Mutations in a nanobody designed against a deazaflavin-dependent oxidoreductase

The target was a nitroreductase family deazaflavin-dependent oxidoreductase from the Terrabacteria group.

Target sequence: MSVDDAVARALDIGPESSPVERTIDITTLGRRSGIPRRIEVWLHRVDGRWYLTGMPVHRDWYANLQANPRFVVHLKHGVTADLPATARPVDEPTRRRVITAVLDLQNQPEIAARVGGHQDLDEWLARSPLVEVVFDNRGEG

Starting nanobody, numbered sequentially along the chain: QVQLQESGGGLVQAGGSLRLSCAASGSLGDDYAMGWYRQAPGKQREFVAISERDDTDYAGSVKGRFTISRDNAKNTVYLQMNSLEPEDTAVYYCNVKTPFKQYWGQGTQVTVSA

All structures and binding effects described here were computed, not measured.

Q102R, in CDR3 of the starting template, lowered predicted affinity. Arginine kept glutamine's backbone hydrogen bond with target Val115 and added contacts with target His118 and Gln119 and a salt bridge to Glu123. However, binder Ala33, Lys97 and Phe100 lost packing against target Val57, Met55 and Glu40, respectively, which may have outweighed the gains.

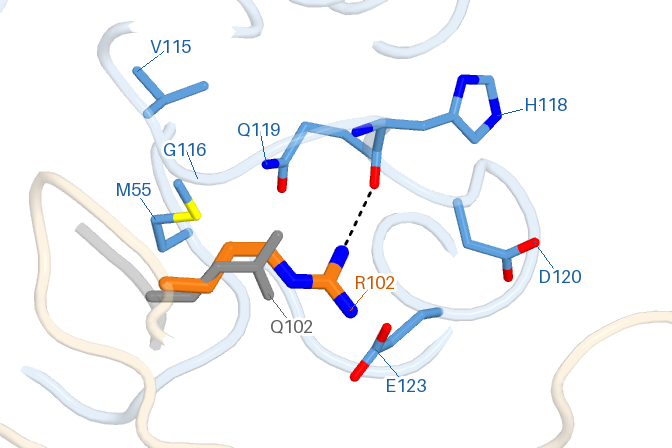
Q102R near target Val115, His118, Gln119 and Glu123, with the old side chain gray, the new one orange and target residues blue. Each close-up shows one of several predicted models, with close polar atoms joined by dashes; the text counts only contacts that most of the models share.

E52D, in CDR2, made the modelled interaction stronger. Both acids hydrogen-bonded to the backbone of target His58, but aspartate packed against His58 where glutamate had rested on Val57. The shorter side chain probably fitted this loop better. The mutant became the template.

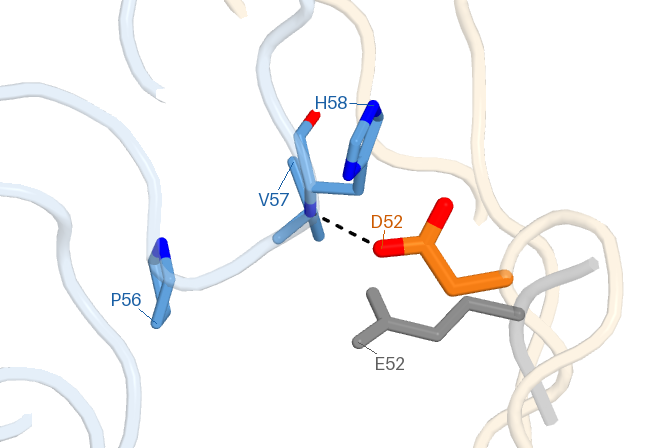
E52D beside target Pro56, Val57 and His58.

Y32N, in CDR1, was expected to help and was carried forward. Tyrosine had made no consistent contact with the target, and asparagine only grazed target Val57, so the contacts did not explain the gain.

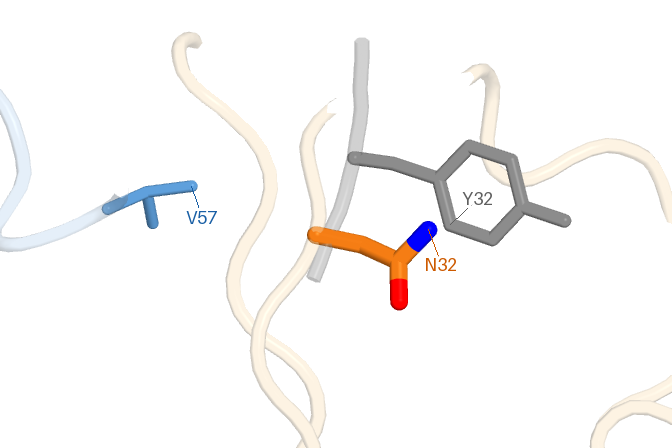
Y32N near target Val57.

With F100Y, in CDR3, predicted affinity fell sharply. In the template, phenylalanine only brushed target Met55 and Val115, whereas tyrosine packed against Glu40 and Trp42 and hydrogen-bonded to Glu40. Among other changes, binder Lys97 lost its salt bridge to target Glu123, and binder Arg53 and Gln102 lost contacts with target His58 and His118, respectively. Engaging the new patch may have drawn the nanobody away from more useful partners.

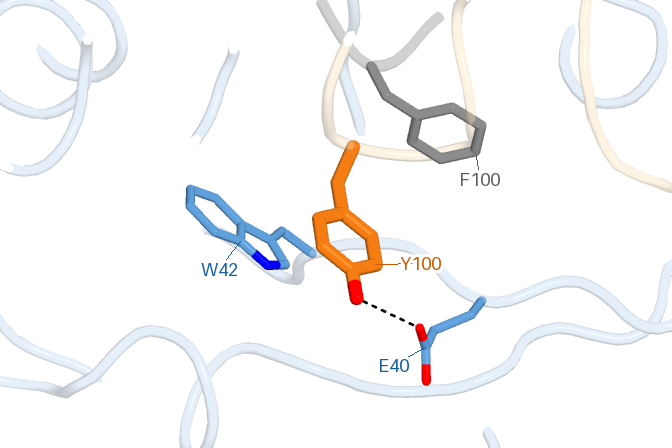
F100Y with target Glu40 and Trp42.

I50V, in CDR2, left predicted affinity essentially unchanged, and the template kept isoleucine. Both side chains lay against target Arg127, suggesting that isoleucine's extra carbon was dispensable.

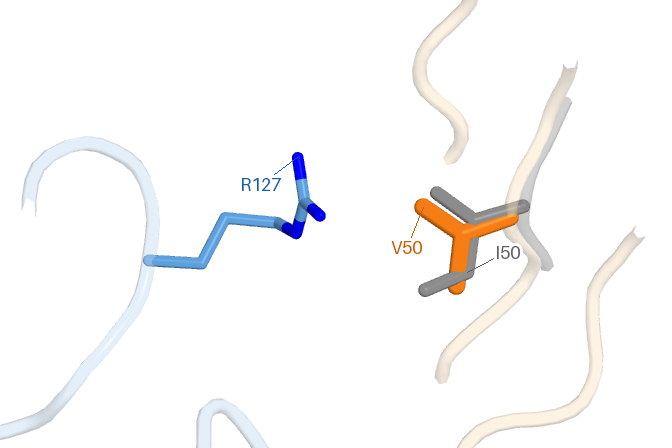
I50V beside target Arg127.

Q102T also made little difference to the modelled interaction and was not adopted. Threonine preserved the backbone hydrogen bond with target Val115 but gave up glutamine's packing on Met55 and Gly116 and its hydrogen bonds to the Gly116 and His118 backbone. Either these mattered little, or they were offset by new contacts elsewhere, including a salt bridge from binder Asp31 to target Arg59.

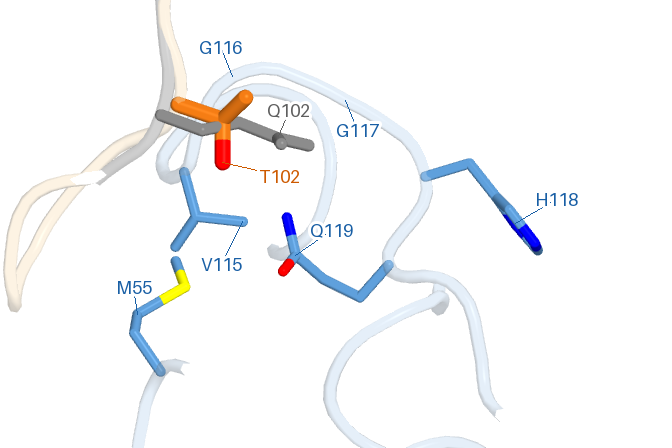
Q102T near target Met55, Val115, Gly116 and His118.

The CDR2 mutant R53K was expected to be a weaker binder. Arginine had packed against and hydrogen-bonded to target His58 while forming a salt bridge with Asp60. Lysine held no consistent contact, and the salt bridge from binder Asp57 to target Arg127 also disappeared. Positive charge alone was apparently insufficient without arginine's reach and its flat guanidinium group, which can donate several hydrogen bonds.

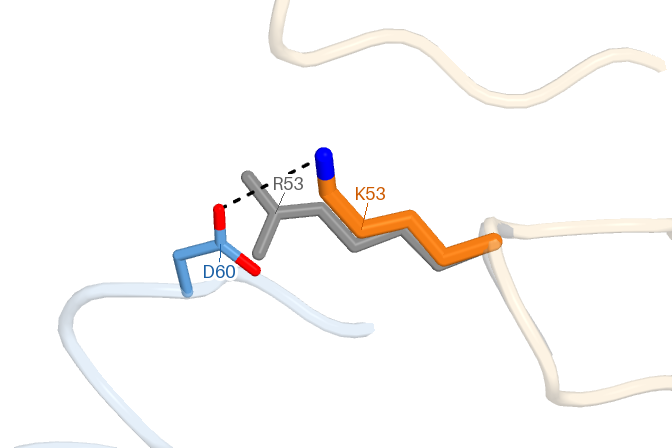
R53K near target Asp60, with the old binder laid onto the new pose.

Predicted affinity rose with D31E, in CDR1. Aspartate had merely sat near the like charge of target Asp60. Glutamate remained near that charge, but it also formed a salt bridge with target Arg59, hydrogen-bonded to the Asp60 backbone and packed against both residues. One extra methylene probably brought the carboxylate within better reach of these partners. Binder Lys97 also regained its packing on target Met55. This mutant became the template.

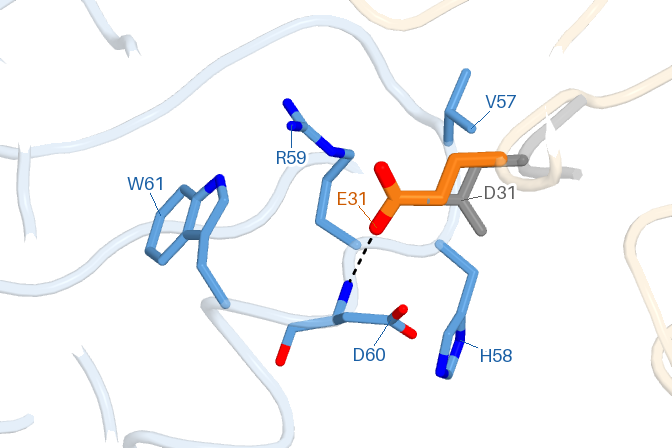
D31E beside target Arg59 and Asp60.

D52E, which restored the starting residue, was expected to hurt. Glutamate retained aspartate's hydrogen bond and packing with target His58 and additionally touched Val57. The contacts thus showed no clear defect, but the result agreed with the earlier preference for the shorter acid.

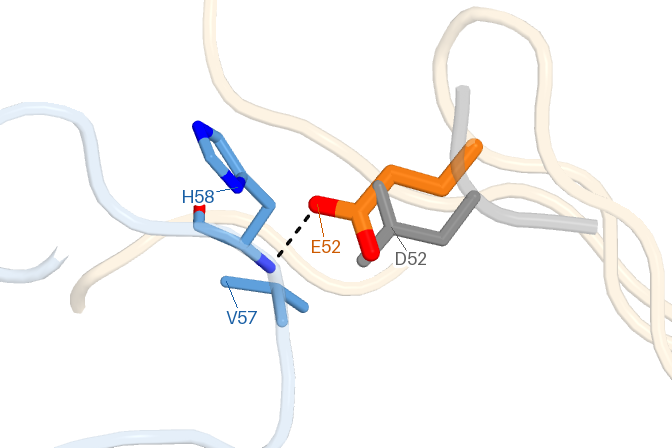
D52E beside target Val57 and His58.

The E31Y mutant was less likely to bind, by the model. Tyrosine packed along target His58, Arg59 and Asp60 and hydrogen-bonded to Asp60, but a neutral ring could not reproduce glutamate's salt bridge with Arg59. Binder Pro99 also lost contact with that arginine. Broader packing seemed a poor substitute for a well-placed negative charge.

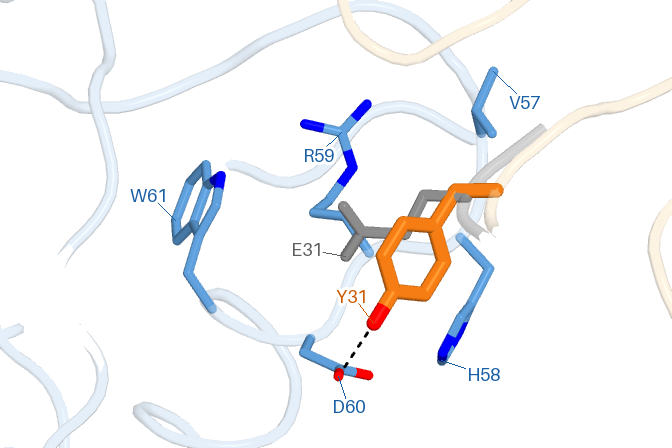
E31Y along target His58, Arg59 and Asp60.

D52V made the modelled interaction much weaker. Valine's side chain could not form aspartate's hydrogen bond to the backbone of target His58 and scarcely touched that residue. Binder Arg53 lost its own hydrogen bond to His58, and binder Glu31 lost its salt bridge to target Arg59, although new backbone hydrogen bonds to Arg59 appeared. Aspartate may therefore have helped hold the neighbouring polar contacts in place.

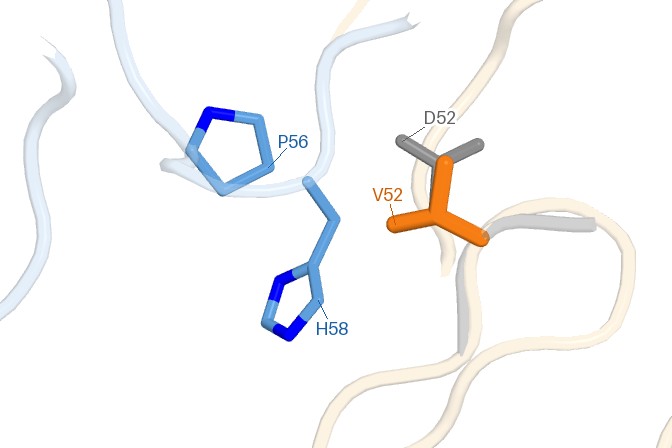
D52V near target Pro56 and His58, with the old binder laid onto the new pose.

With I50D, predicted affinity fell. Aspartate replaced isoleucine's packing on target Arg127 with a salt bridge and also touched Val57. The nanobody shifted, however, and binder Glu31 lost its salt bridge and packing with target Arg59 and its hydrogen bond to the Asp60 backbone. The new ion pair apparently did not repay these losses.

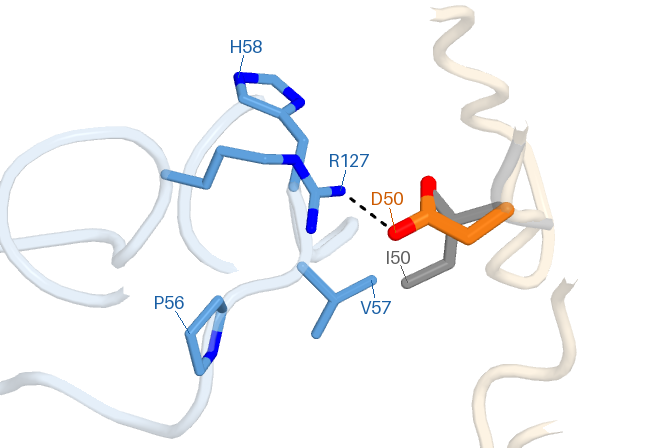
I50D with target Val57 and Arg127, with the old binder laid onto the new pose.

R53G was expected to hurt severely. Removing the side chain eliminated the hydrogen bond and packing with target His58 and the salt bridge with Asp60, while other contacts persisted. Together with the lysine result, this pointed to binder Arg53 as an anchor of the interface.

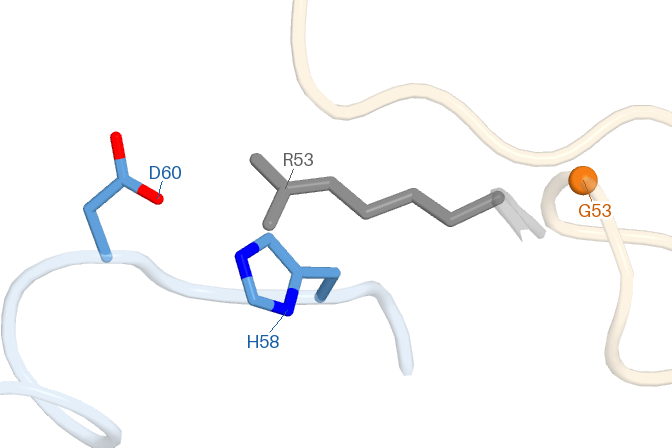
R53G near target His58 and Asp60.

D57Q, in CDR2, was expected neither to help nor to hurt, and aspartate was retained. Its salt bridge with target Arg127 gave way to a glancing contact from neutral glutamine, suggesting that this ion pair contributed little overall.

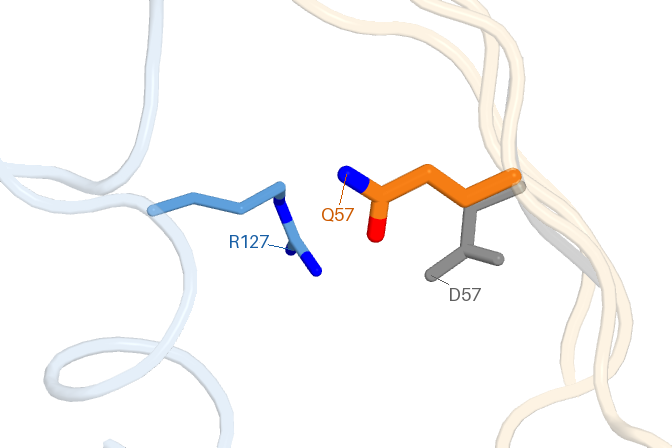
D57Q near target Arg127.

Predicted affinity was similarly unmoved by T98K, in CDR3, which was not kept. Threonine had only skimmed target Met55 and Val57, and lysine only skimmed Met55, while binder Phe100 gained packing on target Val41. Such a peripheral position could plausibly accommodate the added length and charge.

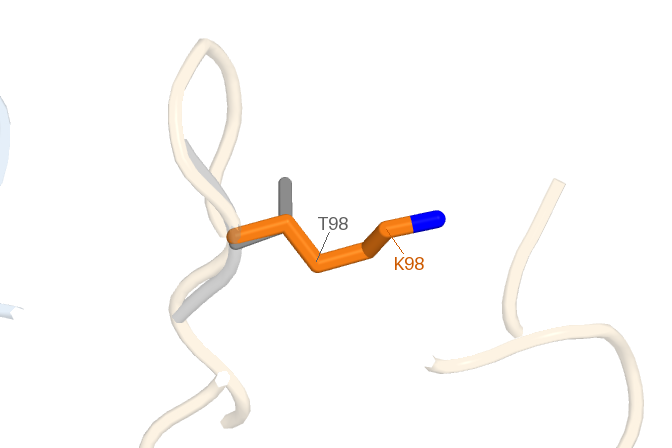
T98K, with no target residue close enough to be drawn.

The I50M mutant was expected to be a far weaker binder. Methionine packed against target Val57 in place of Arg127. Since valine had been tolerated and aspartate had not, the position seemed to prefer a compact, branched, nonpolar side chain, although the single exchanged contact did not explain so large a drop.

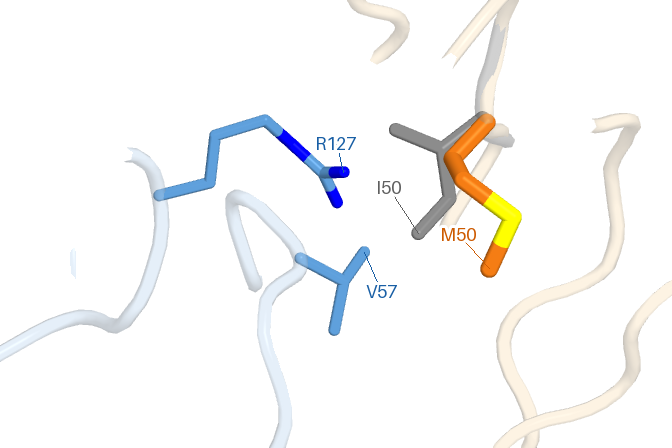
I50M with target Val57 and Arg127, with the old binder laid onto the new pose.

F100I weakened the modelled interaction. Isoleucine left phenylalanine's light contacts with target Met55 and Val115 to pack against Glu40, Val41 and Trp42. The nanobody shifted, and although binder Glu31 found new contacts, binder Asp52 and Arg53 both lost their hydrogen bonds to target His58. As with tyrosine, closer engagement near target Trp42 seemed to come at the expense of the main site.

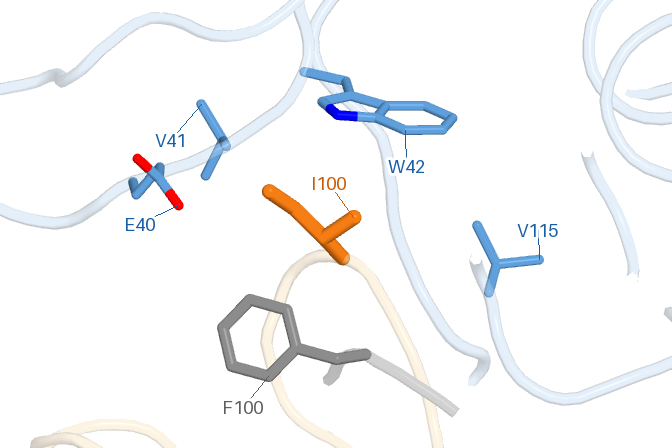
F100I with target Glu40, Val41, Trp42 and Val115.

The best design combined E52D, Y32N and D31E. It was expected to be a much stronger binder than the starting nanobody, and its interface was predicted with confidence.

Final sequence: QVQLQESGGGLVQAGGSLRLSCAASGSLGDENAMGWYRQAPGKQREFVAISDRDDTDYAGSVKGRFTISRDNAKNTVYLQMNSLEPEDTAVYYCNVKTPFKQYWGQGTQVTVSA

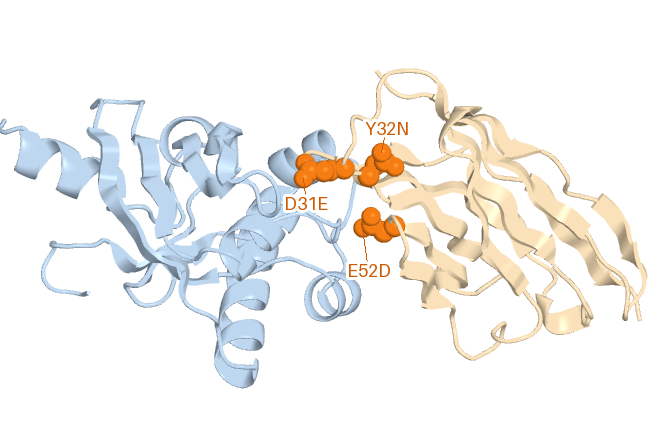
The final complex, with the target pale blue, the binder pale orange and the side chains that differ from the start shown as orange spheres.

Overall, the predictions favored precisely sized polar side chains facing the target's His58, Arg59 and Asp60 loop. On the binder, these were glutamate at 31 to pair with Arg59, aspartate at 52 to accept a hydrogen bond from the His58 backbone, and arginine at 53 to span His58 and Asp60. They also favored isoleucine or valine at binder position 50 against target Arg127, phenylalanine at 100 and, for unclear reasons, asparagine over tyrosine at 32.

A second group of contacts joined binder Tyr37 and Lys97 to target Glu123, binder Lys101 to target Val115, and the backbone of binder Gln102 to that of Val115. Their individual contributions were not isolated. The model tolerated glutamine at binder position 57, lysine at 98 and threonine at 102. It disfavored tyrosine at 31, glutamate or valine at 52, loss of arginine at 53, aspartate or methionine at 50, tyrosine or isoleucine at 100, and arginine at 102. More broadly, the predictions argued against adding a salt bridge or extra packing at the cost of the contacts along the target loop from Met55 to Asp60.